Target: Sortilin N-terminal domain-containing protein, from Bacteria; its sequence is MGGLPTRRTVNGFAVNPENPKVMFAAMRDGLFRSADAGESWKPVAKEIKNMAAVAVNPKQTDEVYAASEDGTLYVSTDGGTTWTERR
Binder: a nanobody, with both chains numbered sequentially as shown; the starting design is QVQLQESGGGLVQAGGSLRLSCAASGTISSSYITGWYRQAPGKQREWVAGINNGGNTEYADFVKGRFTISRDNAKNTVFLQMNSLKPEDTAVYYCNRFDFDSGGKPSPWGKGTQVTVSS

The two are predicted to dock like this:
């Protein structure tokens, strides 16, 4: 089968090493956060599309980074609840 | 909606190995995260390991270096290779999948597969 377009692929996956109930998924539809170890997920930057990567700073785990496919960087300093673009 | 079935549990001596399987059937999406979880008697279920559809993996600290999560896309199966097993790994192991394509519905929990590690 010509497969479905892969627009819905989970491109990035990261877990907070100090609190592994907190997880992130980077997708073309946006960035998603779980607070229950992946049992449920909520969008946390839905207006930001084409996300390619996400990572938690292991030395300061309230600091989370995400990148879109075009290279735009986003940062959260509150554990992934709110996000700002970093130029 | 995807349906998951766990298998591969059993009784093993400490230091031994087991390989668990999580077979998926039903509607398969391209946008999911599969996790392994475990629950010992009298304790809450805890996350063990996870893998996305791109093959990125994460592990709980208490299993790092001993457990490996992997998948076989051709058979829609996710595995948990458990090496260097300890009595404290004794639990019922569950897999679960969150499917982003279907509006974020989690799969139902299965019956799990019992792992018992004797000392």
């Amino acid at each position: 089968m010509g497969g479905l377009p892969t627009r819905r692929t989970v491109n990035g996956f990261a877990v907070n090493p100090e609190n592994p109930k907190v997880m992130f998924a980077a997708m073309r539809d946006g960035l998603f956060r779980s607070a229950d170890a992946g049992e449920s997920w909520k969008p946390v930057a839905k207006e930001i599309k084409n996300m390619a990567a996400v990572a938690v700073n292991p030395k300061q785990t309230d600091e989370v980074y995400a990148a879109s496919e075009d290279g735009t960087l986003y940062v959260s300093t509150d554990g992934g609840t709110t996000w700002t673009e970093r130029r | 909606q995807v349906q998951l079935q766990e298998s591969g549990g059993g009784l093993v001596q400490a230091g031994g190995s087991l390989r668990l399987s999580c077979a998926a059937s039903g509607t398969i999406s391209s946008s999911y995260i599969t996790g392994w979880y475990r629950q010992a008697p009298g304790k809450q279920r805890e996350w063990v390991a996870g893998i996305n559809n791109g093959g990125n993996t994460e592990y709980a600290d208490f299993v790092k270096g001993r457990f490996t999560i992997s998948r076989d896309n051709a058979k829609n199966t996710v595995f948990l290779q458990m090496n260097s097993l300890k009595p404290e790994d004794t639990a019922v192991y569950y897999c679960n999948r969150f499917d982003f394509d279907s509006g974020g519905k989690p799969s139902p929990w299965g019956k799990g597969t019992q792992v018992t590690v004797s000392s």

Everything reported here was computed, structures and outcomes alike: a structure prediction model's interface score, not a laboratory measurement, decided how each variant was judged.

## Trial 1: P106N

Our model estimated that P106N diminished binding. P106 sat in CDR3 of the binder, at the edge of the interface, where it made only slight contact with the target's E39. The model gave no trustworthy placement for N106, so its new contacts were unknown. So light a contact did not explain the loss. P106 stayed.

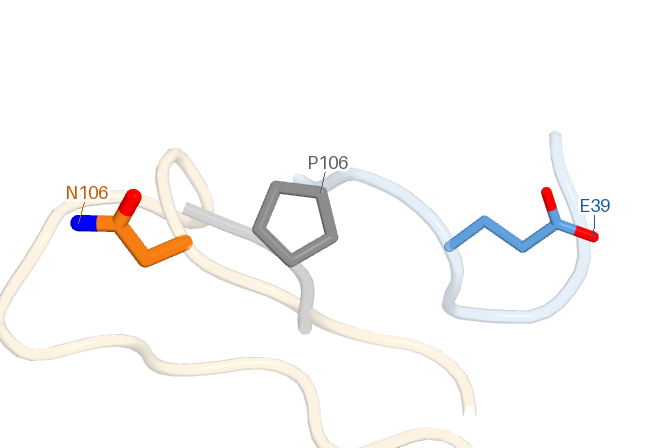
Close-up of P106N laid onto the earlier design's pose, with the old side chain gray, the new one orange and the target's E39 blue. Dashes in these pictures mark polar contacts in a single prediction; the text goes by what most predictions agree on, which may be fewer bonds.

## Trial 2: G50M

Probably, G50M left the binder holding the target much less tightly. G50, in CDR2, lay close to the target's F13 but touched it only lightly. Glycine has no side chain, while methionine has a long one, so crowding beside F13 was a plausible reason. The variant's own pose was too uncertain to confirm it. G50 was kept.

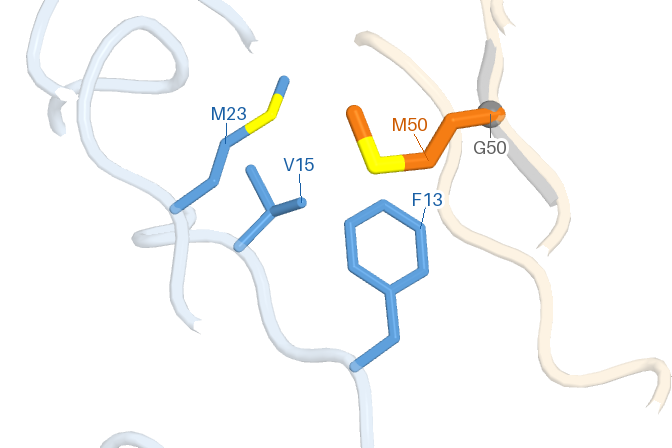
Close-up of G50M laid onto the earlier design's pose, with the target's F13, V15 and M23.

## Trial 3: G50F, I51F, F100Y

G50F, I51F and F100Y together: predicted binding deteriorated sharply versus the best design so far. G50 and I51, both in CDR2, had brushed against the target's F13. F100, in CDR3, had been far more deeply engaged, touching V10, A25, M27, F32 and W41 while its backbone hydrogen-bonded to R8. Tyrosine kept the ring but added a polar hydroxyl, perhaps unwelcome among those mostly nonpolar residues. With three replacements and no dependable pose, the blame could not be divided. None was carried forward.

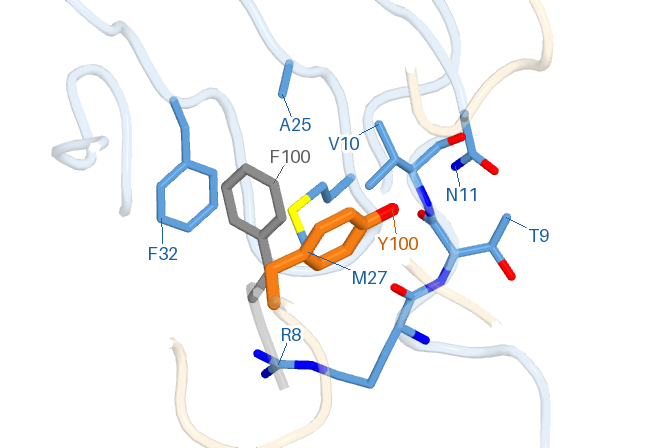
Close-up of F100Y laid onto the earlier design's pose, with the target's R8, T9, V10, N11, A25, M27 and F32.

## Trial 4: S31R

Next to the best design so far, the S31R variant was predicted to bind the target far worse. S31, in CDR1, rested against R8 of the target. Arginine placed a second positive charge near that one, and repulsion between them was the likely reason, although R31 itself was not confidently positioned. S31 remained.

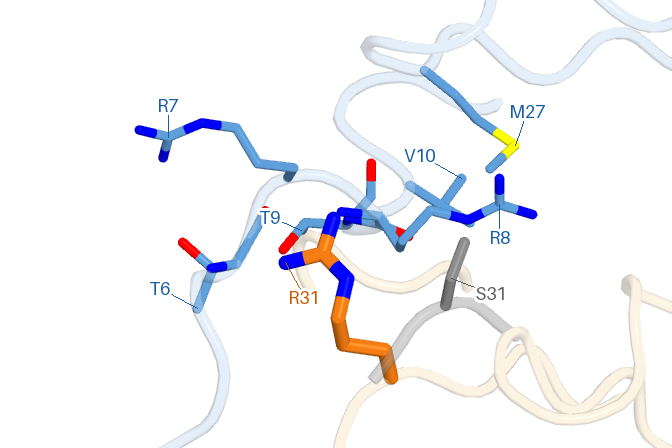
Close-up of S31R laid onto the earlier design's pose, with the target's T6, R7, R8, T9, V10 and M27.

## Trial 5: S30T, I33V, D101Y

Entry for S30T, I33V and D101Y; relative to the best design so far, predicted binding deteriorated greatly. In CDR1, S30 had grazed the target's R8 and T9, and I33 had lain against V10, F13 and W41. In CDR3, D101 had formed a salt bridge with R8. Tyrosine carried no negative charge, so D101Y presumably gave up that salt bridge, while valine offered I33's neighbors a smaller side chain. Either could have contributed, and no reliable pose separated them. All three original residues stayed.

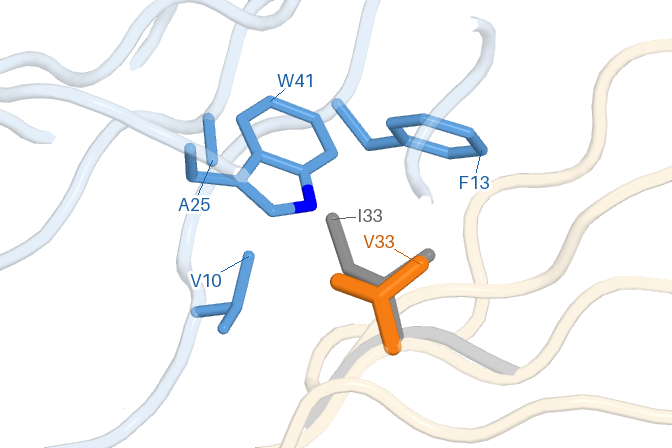
Close-up of I33V laid onto the earlier design's pose, with the target's V10, F13, A25 and W41.

## Trial 6: S31L, G50L, F98D

In the S31L, G50L, F98D variant, the bond with the target was predicted to be much weaker than in the best design so far. S31 had touched R8, G50 had lightly met F13, and F98, in CDR3, had covered S40 and W41. F98D exchanged a large aromatic side chain for a small charged one, a probable loss beside the target's W41. Leucine at 50 also added bulk where there had been none. The model could not place the new residues with confidence, and the replacements were dropped together.

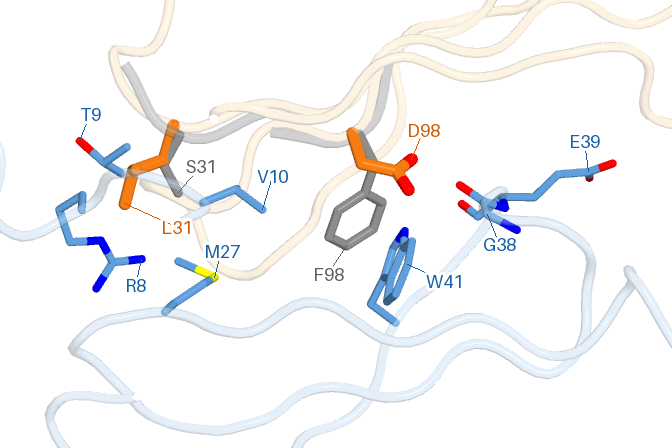
Close-up of F98D and S31L laid onto the earlier design's pose, with the target's R8, T9, V10, M27, G38, E39 and W41.

## Trial 7: F100I

Our model estimated that F100I strongly diminished binding. This variant tested CDR3 position 100 alone. The phenylalanine had reached V10, A25, M27, F32 and W41 of the target, with its backbone bonded to R8. Isoleucine was still hydrophobic, but it was smaller and had no ring, so it probably filled the space among those residues less well. Its actual contacts were left unresolved. F100 was retained.

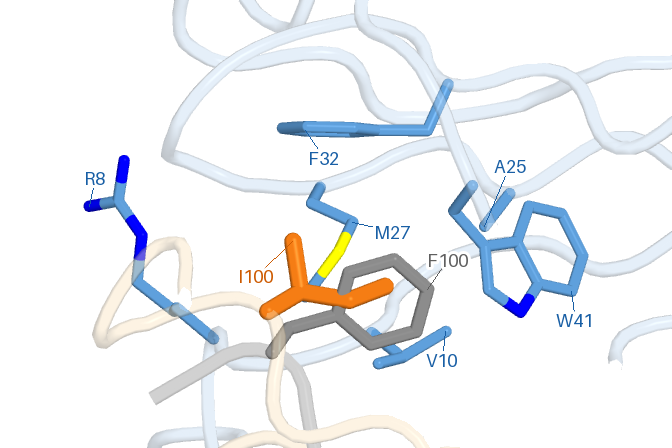
Close-up of F100I, with the target's R8, V10, A25, M27, F32 and W41.

## Trial 8: S31M, I33Y, E58Y

Probably, S31M, I33Y and E58Y left the binder holding the target less tightly. Before the change, S31 had met R8, I33 had lain against V10, F13 and W41, and E58, in CDR2, had contacted F13 and V15. All three new side chains were larger than the ones they replaced, so crowding may have played a part. No confident pose showed which position suffered, and none of the replacements was kept.

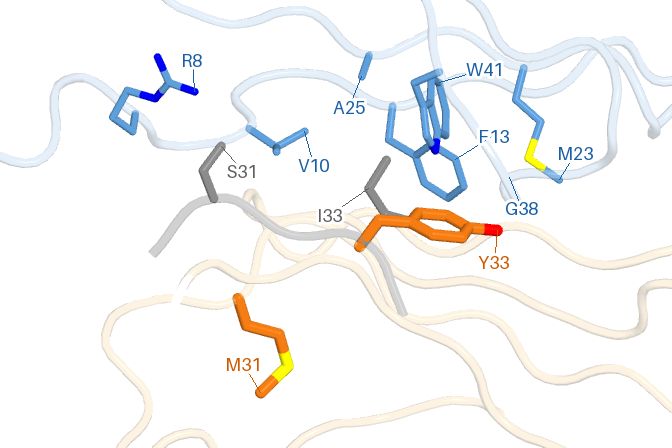
Close-up of I33Y and S31M laid onto the earlier design's pose, with the target's R8, V10, F13, M23, A25, G38 and W41.

## Trial 9: N52W, N56L, F100W

N52W, N56L and F100W together: predicted binding deteriorated markedly versus the best design so far. In CDR2, N52's side chain had hydrogen-bonded to the backbone of V10 while also touching V10 and F13, and N56 had skimmed N11, G12 and F13. F100 had filled its place among V10, A25, M27, F32 and W41. Leucine could not hydrogen-bond through its side chain, and both tryptophans were bulkier than the residues they replaced. Any of these could have hurt, but the pose was unclear. The three original residues stayed.

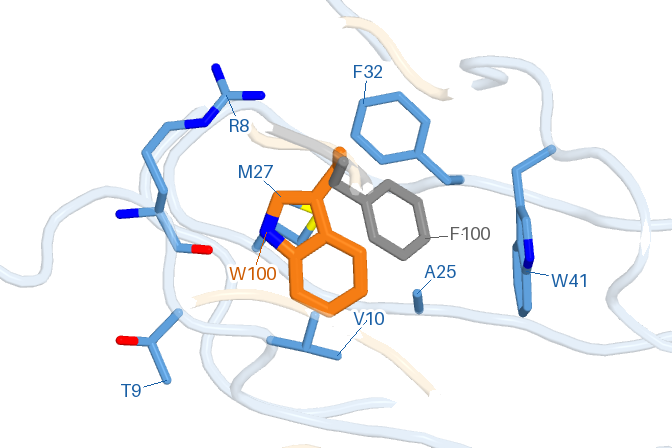
Close-up of F100W laid onto the earlier design's pose, with the target's R8, T9, V10, A25, M27, F32 and W41.

## Trial 10: S30K, F98L, F100A

Next to the best design so far, the S30K, F98L, F100A variant was predicted to bind the target far worse. S30 had been a marginal neighbor of R8 and T9, F98 had covered S40 and W41, and F100 had engaged V10, A25, M27, F32 and W41. The variant removed both aromatic rings from this part of CDR3, and alanine in particular was probably too small to replace F100's contacts. S30K also brought a positive charge toward R8. The new contacts could not be read, and nothing was carried forward.

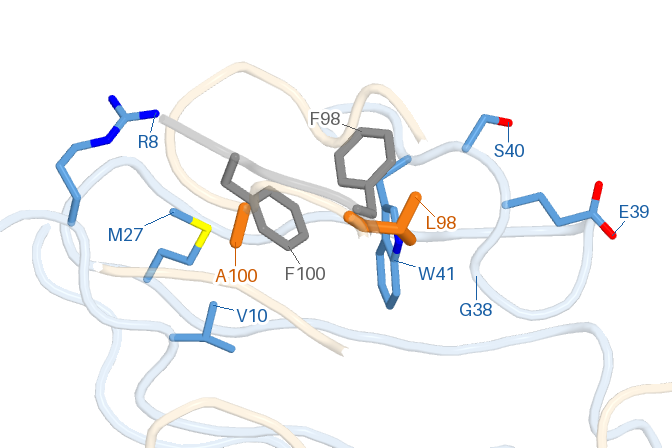
Close-up of F100A and F98L laid onto the earlier design's pose, with the target's R8, V10, M27, G38, E39, S40 and W41.

## Trial 11: Y32A, I33K, F98Y

Entry for Y32A, I33K and F98Y; relative to the best design so far, predicted binding deteriorated. Y32 had touched V10 slightly, I33 had sat against V10, F13 and W41, and F98 had met S40 and W41. Lysine put a charge where I33 had faced nonpolar and aromatic residues, a likely mismatch. F98Y was the milder change, since it kept the ring. The share of each remained unknown without a dependable pose, and all three were set aside.

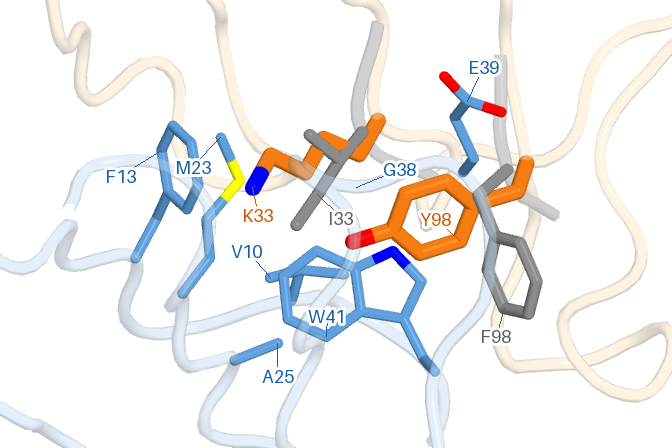
Close-up of F98Y and I33K laid onto the earlier design's pose, with the target's V10, F13, M23, A25, G38, E39 and W41.

## Trial 12: I28L, N52T, E58N

In the I28L, N52T, E58N variant, the bond with the target was predicted to be stronger than in the best design so far. Position 28, in CDR1, had no steady target contact before or after. T52 preserved N52's side-chain hydrogen bond to the backbone of V10 and its contacts with V10 and F13. N58 still lay against F13 and V15, and its side chain gained a hydrogen bond to F13's backbone. Elsewhere, N53 gained contact with T9, while W47 lost P20. The new bond at 58 was a plausible contributor, but the gain belonged to the set. All three replacements were carried forward.

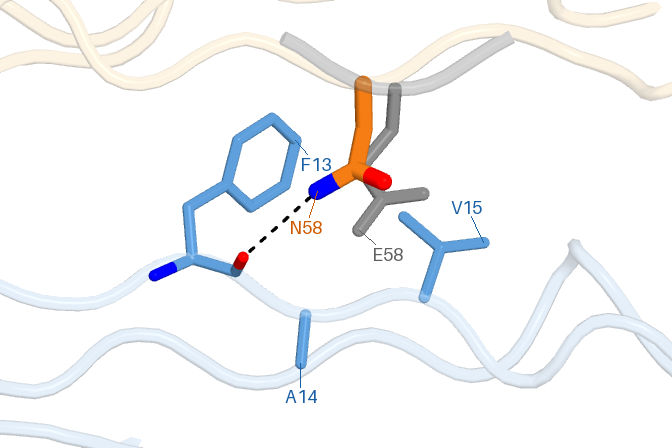
Close-up of E58N, with the target's F13, A14 and V15.

## Trial 13: S31D, G50F, F100H

Our model estimated that S31D, G50F and F100H together strongly diminished binding. In the updated design, S31's side chain hydrogen-bonded to the backbone of R8, G50 remained lightly against F13, and F100 touched V10, M27, F32 and W41. Histidine was more polar than phenylalanine, which probably suited those neighbors less. Aspartate offered a negative charge near R8, yet the combination still failed in the prediction. No confident pose showed why, and the three were discarded.

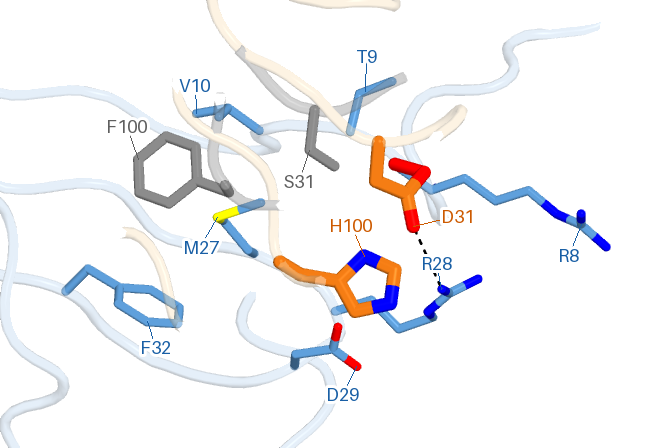
Close-up of F100H and S31D, with the target's R8, T9, V10, M27, R28, D29 and F32.

## Trial 14: S31E, N56R, P106G

Probably, S31E, N56R and P106G left the binder holding the target much more tightly. S31's hydrogen bond to R8's backbone gave way to a salt bridge between E31 and R8, with added contact to M27, though E31 also came near the like-charged D29. In CDR2, R56 formed a side-chain hydrogen bond to N11's backbone and lay against N11 and F13, where N56 had only skimmed the surface. G106 gave up P106's slight contact with E39. The new polar contacts at 31 and 56 likely helped, but the trial did not separate them. All three were carried forward.

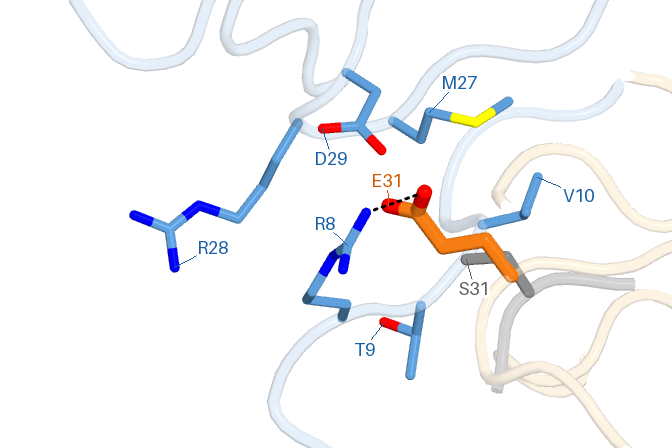
Close-up of S31E, with the target's R8, T9, V10, M27, R28 and D29.

## Trial 15: G55D

G55D: predicted binding improved over the best design so far. This was a single replacement in CDR2, so the gain was its own. Neither G55 nor D55 made a steady contact with the target, however, and the contacts gave no explanation. D55 was carried forward.

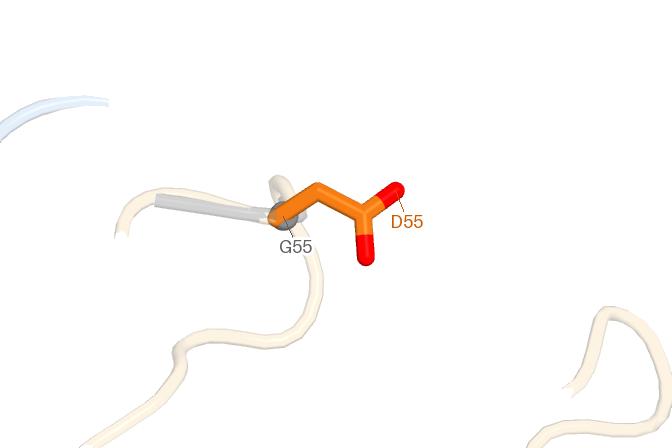
Close-up of G55D, where no target residue is close enough to be drawn.

## Trial 16: E31F, I33D, F100E

Next to the best design so far, the E31F, I33D, F100E variant was predicted to bind the target far worse. E31 had rested on R8 and M27, with D29's like charge nearby. I33 had faced F13 and W41, and F100 had met V10, A25, M27, F32 and W41. I33D and F100E put negative charges among largely nonpolar and aromatic residues, a likely cost, while E31F removed the charge facing R8. The pose was not reliable enough to rank these effects, and none of the replacements was kept.

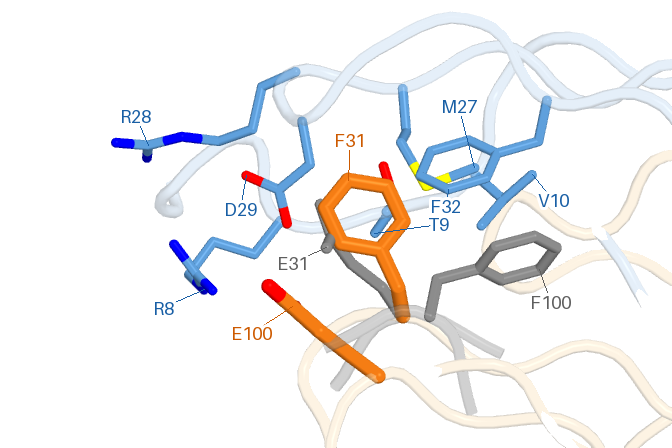
Close-up of F100E and E31F laid onto the earlier design's pose, with the target's R8, T9, V10, M27, R28, D29 and F32.

## Trial 17: N58Y

Entry for N58Y; relative to the best design so far, predicted binding deteriorated greatly. N58 had hydrogen-bonded through its side chain to F13's backbone and had also touched F13 and V15. Tyrosine was much larger, and it probably could not take N58's place without disturbing that arrangement. Its own contacts were not confidently predicted. N58 stayed.

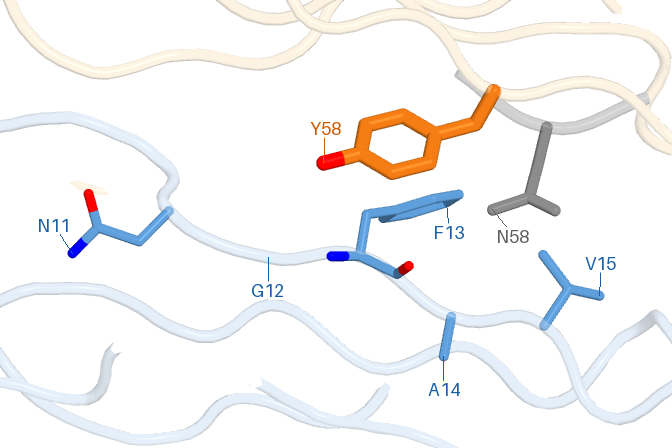
Close-up of N58Y, with the target's N11, G12, F13, A14 and V15.

## Trial 18: I33V, G54F, F100H

In the I33V, G54F, F100H variant, the bond with the target was predicted to be much weaker than in the best design so far. I33 had lain against F13 and W41, G54, in CDR2, had come lightly near T9, V10 and N11, and F100 had held its contacts with V10, A25, M27, F32 and W41. The variant trimmed one hydrophobic side chain, added a large ring in place of a glycine, and made position 100 more polar. Each was a possible cost, but the unresolved pose left them entangled. None was carried forward.

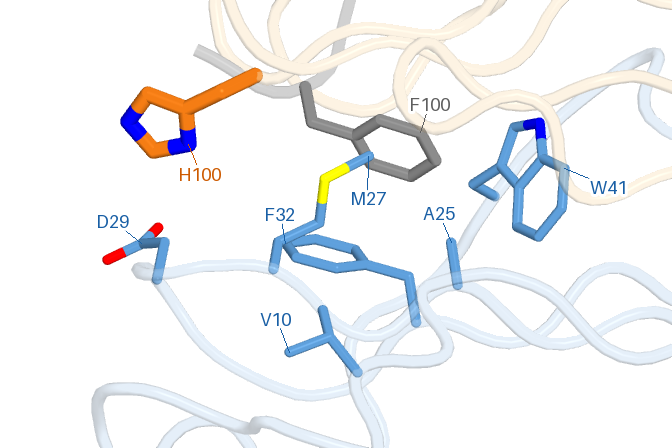
Close-up of F100H, with the target's V10, A25, M27, D29, F32 and W41.

## The design that remained

The overall best was the variant from trial 15, predicted to bind far better than the start. It carried I28L, S31E, N52T, G55D, N56R, E58N and P106G: QVQLQESGGGLVQAGGSLRLSCAASGTLSSEYITGWYRQAPGKQREWVAGITNGDRTNYADFVKGRFTISRDNAKNTVFLQMNSLKPEDTAVYYCNRFDFDSGGKGSPWGKGTQVTVSS

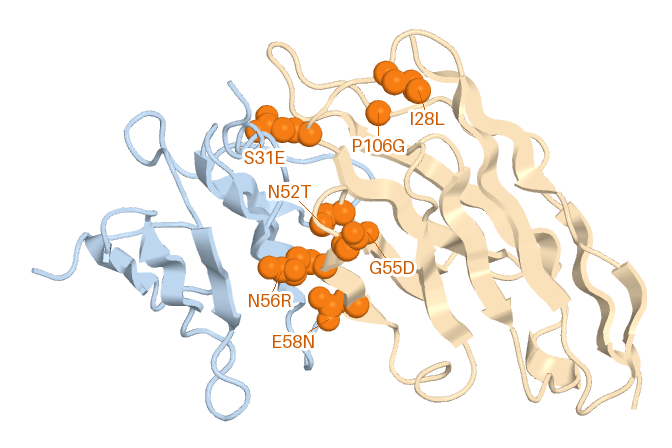
The whole final complex, with the target pale blue, the binder pale orange and the side chains that differ from the start shown as orange spheres.

## What this target wants from a binder

The predictions favored an aromatic and hydrophobic core with polar contacts around it. F100 was central, against V10, A25, M27, F32 and W41. F100I failed alone, and tyrosine, tryptophan, alanine, histidine and glutamate failed in combinations, so phenylalanine was the safest choice. F98, against S40 and W41, and I33, against F13 and W41, also appeared worth keeping, though their replacements were never tested alone.

Near R8, position 31 favored glutamate over arginine. S31R failed alone, while S31E succeeded only as part of a set, and S31D failed in another, so negative charge was no guarantee.

In CDR2, the predictions favored modest polar side chains that reached the target's backbone: T52 to V10 and N58 to F13, with the longer R56 reaching N11. Tyrosine at 58 was best avoided. Position 50 favored glycine, since methionine failed alone and phenylalanine and leucine failed in company. D55 helped by itself, for reasons the contacts did not show. At the edge, P106N was unfavorable, while P106G was accepted within a successful set.